# Fitting a nanobody to the helix and E35 loop of an AlpA family regulator

## The target and its site

The target was an AlpA family transcriptional regulator from Bradyrhizobium, possibly a single domain of the full protein. Proteins of this family are generally small and bind DNA.

Target sequence: MSEVLYLKSAQVRARYGGASDMWIVRRMRDDGFPEPVYFGAQRFWRERDLVTWEKQQIKSPKERPARDMRRVRAAKKVVRA

The binder was a nanobody, a single antibody domain that reaches its target mainly through three loops, CDR1, CDR2 and CDR3. Both chains are numbered sequentially as shown, not by an antibody scheme.

Starting nanobody: EVQLVESGGGLVQAGGSLRLSCAASGSDSILIISRWYRQAPGKQRELVASIRGNGRTHYVDSVKGRFTISRDNAENTLYLQMNSLKPEDTAVYYCWDFRYGGRLERYWGQGTQVTVSS

This is the structural model for those sequences.
Amino acid sequence: MSEVLYLKSAQVRARYGGASDMWIVRRMRDDGFPEPVYFGAQRFWRERDLVTWEKQQIKSPKERPARDMRRVRAAKKVVRA
Amino acid sequence: EVQLVESGGGLVQAGGSLRLSCAASGSDSILIISRWYRQAPGKQRELVASIRGNGRTHYVDSVKGRFTISRDNAENTLYLQMNSLKPEDTAVYYCWDFRYGGRLERYWGQGTQVTVSS
């Protein structure tokens, strides 16, 4: 009998070695990281969705193209952690 | 104050095209997982299309092949190209995204009216 485990942002960050909130945002934006579920104003991630995402990353690792530093600088103040 | 601002709506004849834009206002705005929704009079708001930063898209069946969602990550602007418009596409169109301004929140635009006449 499986249980549904919900993780808060801090638990998700700890799961990935103390990653920042912006690390999560970038993974959602760029790498198919699961969207949170909201109960009221509180956001959670379902653990099984994280496990699914982790399996996809391990199975199909992709090299990231180097970002153009001119584009990164143009957007730097909208990407903060 | 941070807002998503839609533009490009209007009146168009059936078979016509419109291009909607949604700009994230504010100096710290970024698009994350961007969506267009629409709401026709007397109906619930429904998803139309979504796009992630990596370009992966999803469309509701009723607009597949006619609508194209796109985004410009450098300009934090979301687009919806609407072709072969039908009267049933008449609705207020809303952009939506997550936004990080100290915490991850969900944000709606104010909406832009699209009216398709026969």

The structures and the changes in binding described here are a model's computations; none of them was measured.

The site on the target combined an apolar helical patch, including M22, V25 and M28, with charged residues: D21, D30 and E35 were acidic, R29 and R43 basic. Y38, P36 and W45 lay along one side. In the starting pose, the binder's I32, I33, F98, Y100 and L104 covered much of the apolar surface. Its R35 formed a salt bridge with the target's E35, while R52, G53 and N54 of CDR2 hydrogen-bonded around the target's M28 to F33.

## Binder positions near Y38 and E35

The first candidate carried E105->S in CDR3. In the parent, here the starting design, E105 made only marginal contact with the target's Y38. The substitution exchanged an acidic side chain for a small, neutral one. The modelled interface deteriorated, and the parent was kept. The model did not settle on a pose for this candidate, so no new contacts could be read, and the slight contact of E105 does not explain the loss.

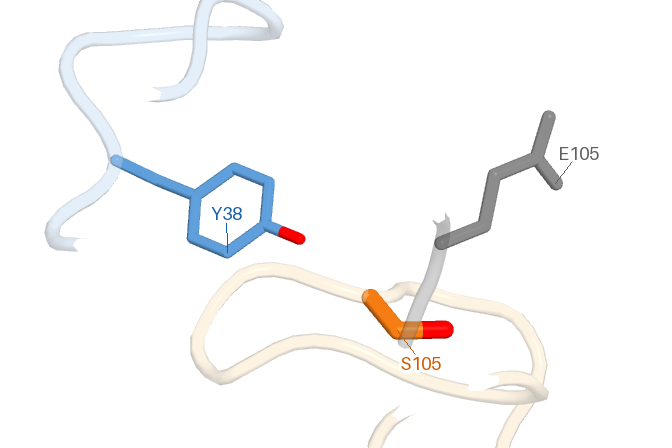
E105->S laid onto the parent's pose near the target's Y38, with the old side chain in gray, the new one in orange and the target in blue. These views use one predicted model apiece and draw its polar contacts as dashes; only those that persist from model to model count as bonds in the text.

The next substitution was R35->K in CDR1. R35 formed a salt bridge with the target's E35, and lysine carries the same positive charge on a slimmer side chain. By the model, this candidate was far more likely to bind, and it became the parent. K35 kept the salt bridge with E35. Retained charge is consistent with the result, but the contacts do not show why lysine should surpass arginine.

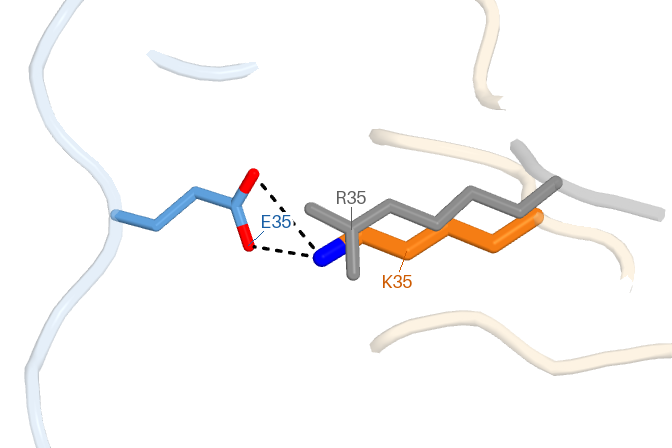
R35->K beside the target's E35.

I33->S came next, also in CDR1. I33 packed against the target's M28 and E35, and serine is smaller and polar. The modelled interface deteriorated badly, so the parent stayed in place. No reliable pose emerged for S33. A likely reason is the loss of apolar surface beside M28.

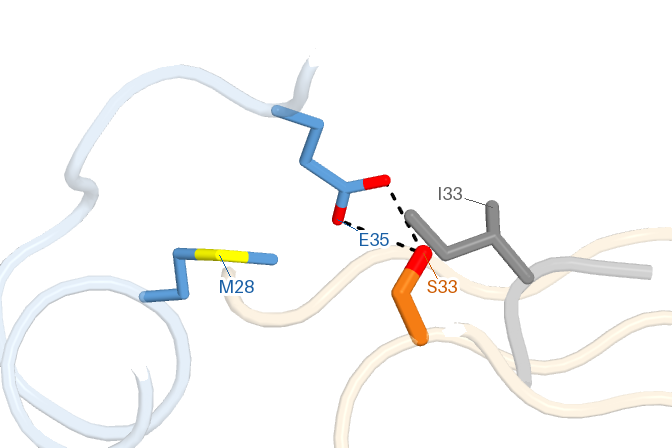
I33->S beside the target's M28 and E35.

Position 35 was then changed again, by K35->Q. K35 held the salt bridge with the target's E35; glutamine is polar and of similar length, but uncharged. The candidate was far less likely to bind, by the model, and was not carried forward. Its pose was too uncertain to give contacts. Glutamine cannot form a salt bridge, which probably accounts for at least part of the loss.

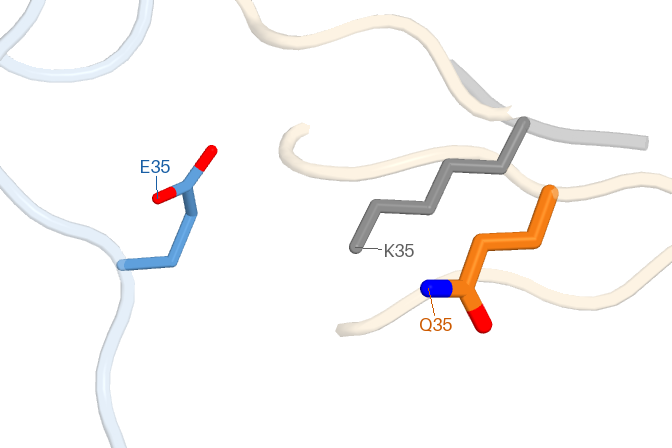
K35->Q beside the target's E35.

## Binder positions around M28 and R29

One candidate combined N54->K in CDR2 with L104->N in CDR3. The side chain of N54 hydrogen-bonded to the backbone of the target's D30 and packed against that residue. L104 packed against M28 and R43, and its own backbone hydrogen-bonded to R43. Together the two substitutions made the modelled interface far worse, and the parent was retained. No dependable pose was available. Placing polar asparagine where leucine met M28 may have contributed, but the pair does not show how the loss was divided.

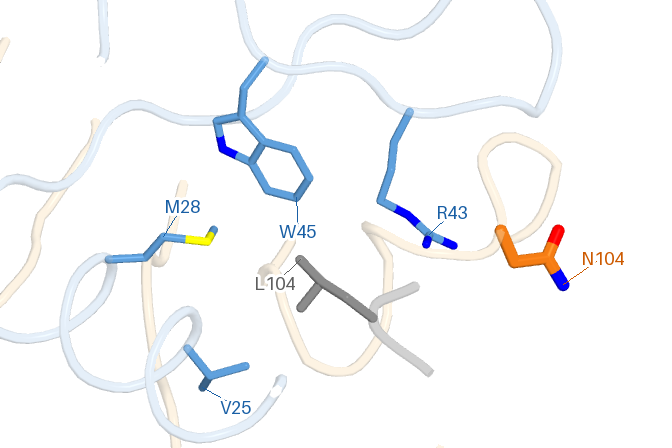
L104->N laid onto the parent's pose, near the target's V25, M28, R43 and W45.

Another pair joined L31->I in CDR1 to E105->S in CDR3. L31 grazed the target's R29, and E105 had no steady contact in this parent. The prediction fell sharply, leaving the parent unchanged. The model gave no trustworthy pose, and the parent's contacts do not account for so large a drop. From this pair alone, neither substitution could be held responsible.

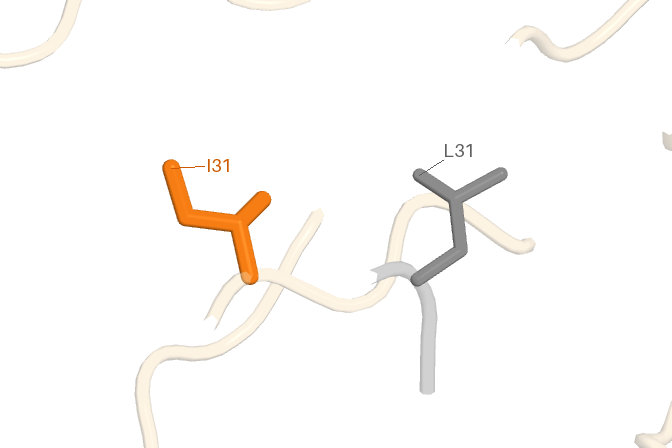
L31->I laid onto the parent's pose, where no target residue is close enough to be drawn.

In I32->Q, a CDR1 isoleucine that packed against the target's V25 and R29 gave way to a polar side chain. This candidate was far less likely to bind, by the model, and was set aside. Q32 had no clearly predicted placement. Glutamine is a poor match for apolar V25, a plausible reason for the loss.

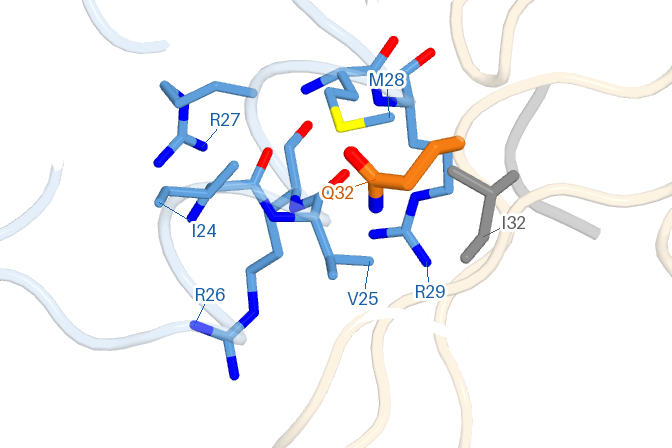
I32->Q laid onto the parent's pose, near the target's I24, V25, R26, R27, M28 and R29.

L31->I was next tried alone. L31 still lay at the margin of R29, and the substitution changed only the shape of an apolar side chain. The modelled interface improved greatly, and the candidate became the parent. I31 itself still just grazed R29. Elsewhere, the binder's I30 gained packing on M22, and N54 took over from G53 the backbone pairing with R29 and also packed against it. I33 lost its packing on M28, and F98 its packing on E35. These shifts suggest an indirect effect without proving one. Since L31->I alone did so well, the poor result of the earlier pair points to E105->S.

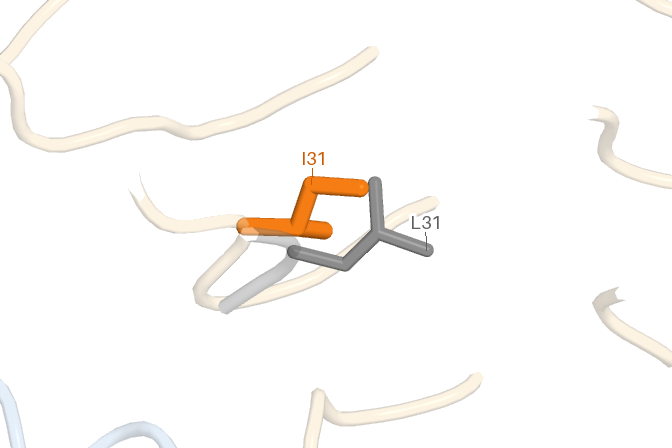
L31->I in CDR1, with no target residue close enough to be drawn.

F98->M and L104->F were then combined in CDR3. F98 packed against the target's M28 and P36. L104 packed against M28, R43 and W45, with a backbone hydrogen bond to R43. The candidate came out level with the parent, which was kept. M98 touched the same two residues as F98. F104 reached D21, I24 and V25 as well as M28 and R43, but lost W45 and the backbone bond. Both positions remained large and apolar, which may explain the small net effect.

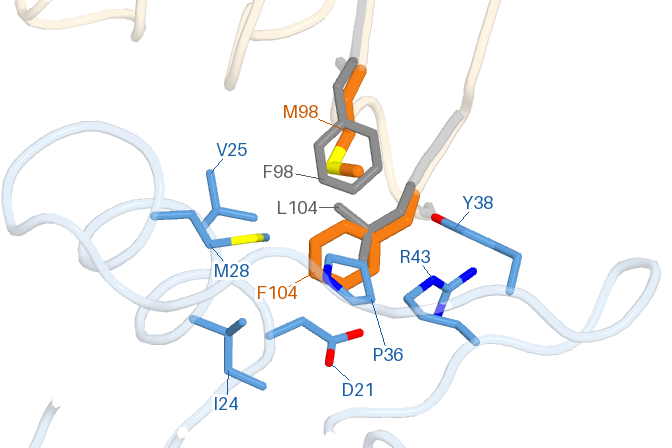
F98->M and L104->F near the target's D21, I24, V25, M28, P36, Y38 and R43.

## Binder positions in CDR1 and CDR2

K35->R restored the starting design's residue at position 35, now alongside I31. K35 formed a salt bridge with the target's E35. The modelled interface deteriorated, and K35 was kept. R35 still paired with E35, so charge alone does not explain the difference. The binder's R52 lost its hydrogen bond to the backbone of F33, and N54 its packing on R29; those losses may have contributed.

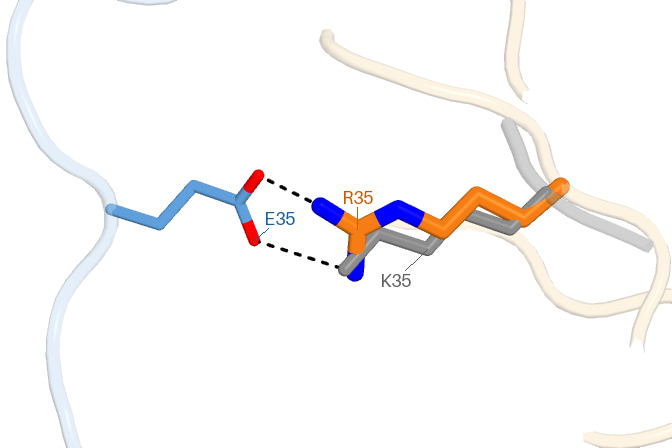
K35->R beside the target's E35.

In CDR2, R56->Y replaced a positively charged side chain with an aromatic one. R56 had no steady contact with the target. The prediction was essentially unchanged, and the parent stayed as it was. Y56 made no steady contact either, in keeping with the result.

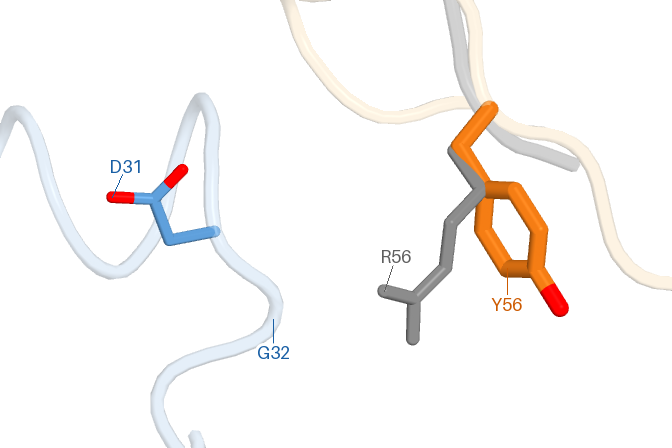
R56->Y near the target's D31 and G32.

I33->V shortened an apolar side chain in CDR1. In this parent, I33 packed against the target's E35. By the model, the candidate was about as likely to bind as the parent, which was retained. V33 kept its packing on E35, while R52 gained a salt bridge with that residue and I32 lost its contact with R29. Valine's apolar character probably let it stand in for isoleucine.

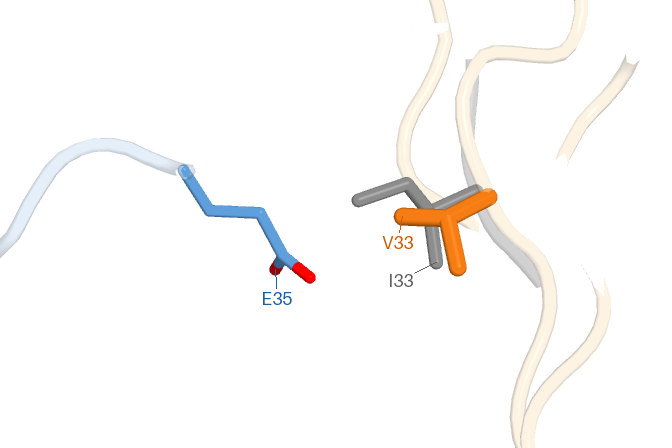
I33->V beside the target's E35.

## Binder positions across CDR2 and CDR3

The next candidate paired G53->D in CDR2 with L104->I in CDR3. G53 lay at the edge of the target's R29, while L104 packed against M28, R43 and W45 and made its backbone hydrogen bond to R43. The pair was far less likely to bind, by the model, and the parent was kept. Again the pose was unreliable. Isoleucine is as apolar as leucine, and aspartate's charge is opposite to that of R29, so simple chemistry offers no clear reason. The two effects cannot be separated.

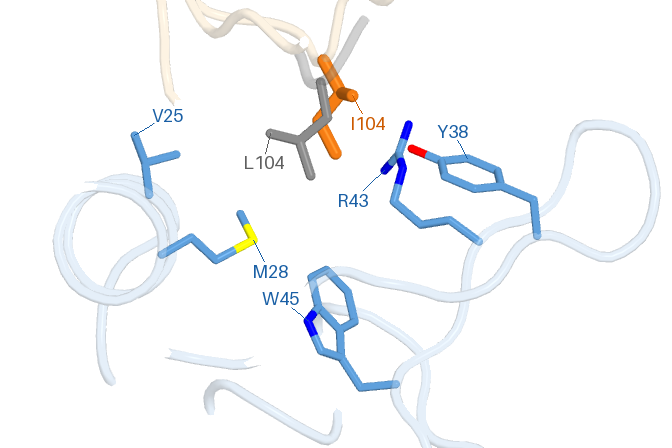
L104->I laid onto the parent's pose, near the target's V25, M28, Y38, R43 and W45.

W96->N and F98->L were also combined in CDR3. W96 touched the target's E35 lightly, and F98 packed against M28 and P36. The modelled interface became far worse, and neither substitution was carried forward. The model reached no firm pose. Both changes removed an aromatic ring, which may matter, but their shares in the loss are unknown.

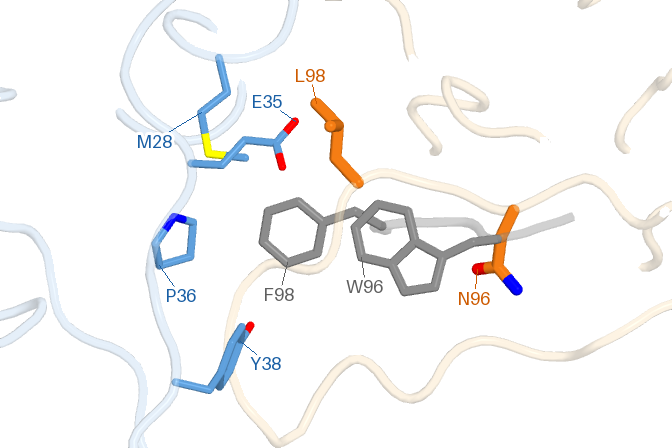
W96->N and F98->L near the target's M28, E35, P36 and Y38.

R106->E reversed a charge in CDR3. R106 packed against the target's Y38. The candidate was less likely to bind, by the model, so R106 remained. E106 had no steady contact with the target, and losing the packing on Y38 is a likely reason.

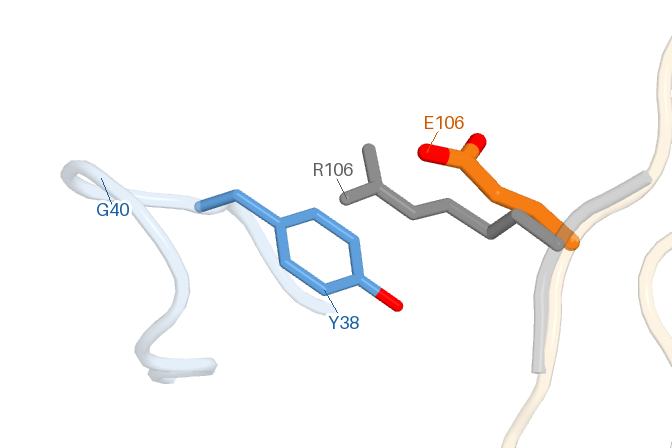
R106->E near the target's Y38 and G40.

D28->I in CDR1 was paired with L104->Y in CDR3. D28 had no steady contact with the target; L104 packed against M28, R43 and W45 and held its backbone hydrogen bond to R43. The modelled interface improved, and the double substitution became the parent. I28 still made no steady contact. Y104 packed against V25 as well as M28, R43 and W45, though the backbone bond was gone, and I32 lost its packing on R29. Tyrosine's larger aromatic side chain may have helped, but a contribution from I28 cannot be excluded.

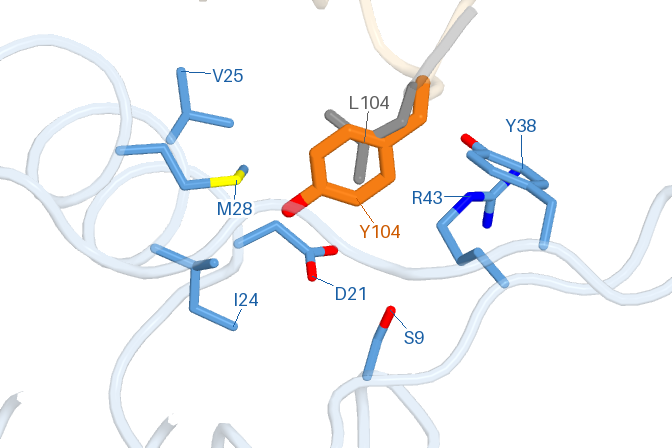
L104->Y near the target's S9, D21, I24, V25, M28, Y38 and R43, with the old binder laid onto the new pose.

Y104->M exchanged that aromatic side chain for a flexible apolar one. Y104 packed against the target's V25, M28, R43 and W45. The prediction barely moved, and Y104 was kept. M104 held all four contacts, added I24 and regained the backbone hydrogen bond to R43, while Y100 lost its packing on D21. Another large side chain able to cover the apolar patch probably explains the similar result.

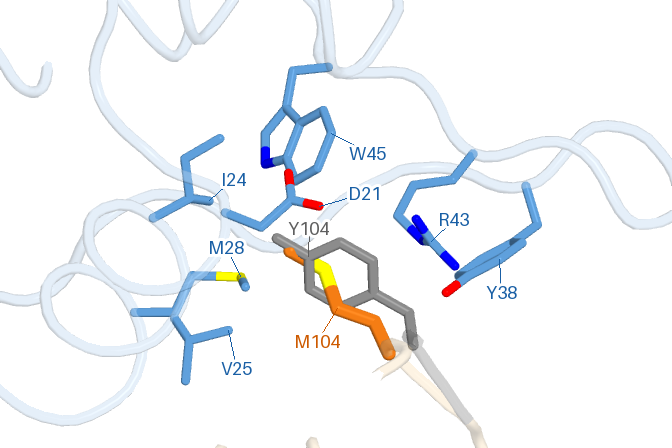
Y104->M near the target's D21, I24, V25, M28, Y38, R43 and W45.

N54->S put a smaller polar side chain into CDR2. N54 paired backbone to backbone with the target's R29, packed against R29 and D30, and used its side chain to hydrogen-bond to the backbone of D30. The candidate matched the parent in the model's estimate, and N54 stayed. S54 kept the backbone pairing and the packing on D30, while its side chain bonded to the backbone of R29 instead. Serine's ability to hydrogen-bond probably limited the effect.

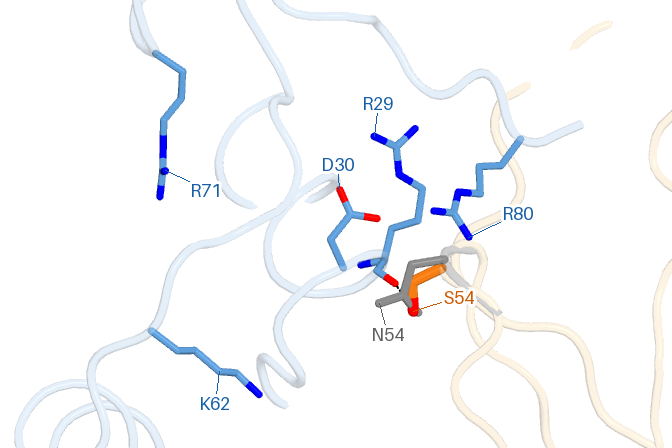
N54->S near the target's R29, D30, K62, R71 and R80.

## The best design

The best design was the parent carrying D28->I, L31->I, R35->K and L104->Y. By the model, it was far more likely to bind than the starting nanobody, and its interface was predicted with confidence.

Final sequence: EVQLVESGGGLVQAGGSLRLSCAASGSISIIIISKWYRQAPGKQRELVASIRGNGRTHYVDSVKGRFTISRDNAENTLYLQMNSLKPEDTAVYYCWDFRYGGRYERYWGQGTQVTVSS

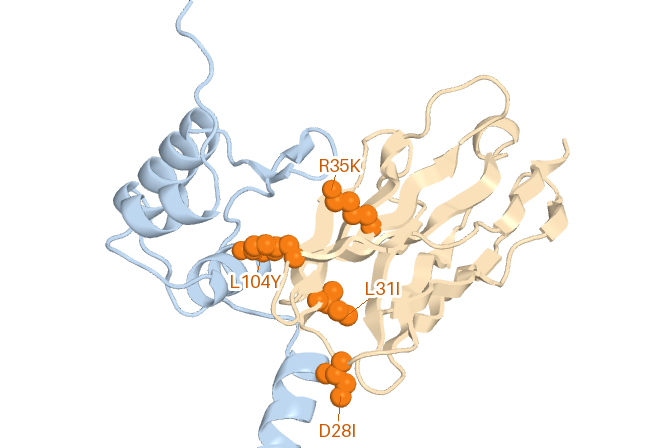
The whole final complex, with the target in pale blue, the binder in pale orange and the side chains that differ from the start as orange spheres.

## What this target wants from a binder

The predictions favor a positive charge at binder position 35, opposite the target's E35. Lysine was preferred to arginine in both comparisons, although both formed the salt bridge, and uncharged glutamine did far worse.

Beside that charge, the helix around V25 and M28 calls for apolar side chains. Position 32 favored isoleucine over glutamine. Position 33 accepted isoleucine or valine, but not serine. At position 31, isoleucine was strongly preferred to leucine, for reasons its faint contact does not reveal.

In CDR3, position 104 suits a large side chain that can cover V25 and M28. Tyrosine and methionine were predicted to be nearly equal, and phenylalanine held level with leucine when F98->M was also present. Tyrosine's advantage over leucine was seen only together with D28->I. Asparagine and isoleucine at 104 appeared only in pairs that did far worse, so the evidence against each is incomplete. Phenylalanine at 98 packs on M28 and P36; methionine was tolerated in its pair, while leucine was tested only alongside the loss of W96. Y100, never varied, packs on D21, M22 and V25 and is sensibly kept.

Around R29 and D30, CDR2 favors a small polar residue at position 54, where asparagine and serine were level. Lysine there and aspartate at 53 remain doubtful, since each was tried only in a pair. Position 56 tolerated both arginine and tyrosine.

The predictions also advise keeping R106, which packs on Y38, and E105, whose replacement by serine was unfavorable alone and alongside L31->I. E105 is a useful caution: a residue with little visible contact can still matter to the model. Above all, they advise against polar replacements at 32 and 33 and against losing the positive charge at 35.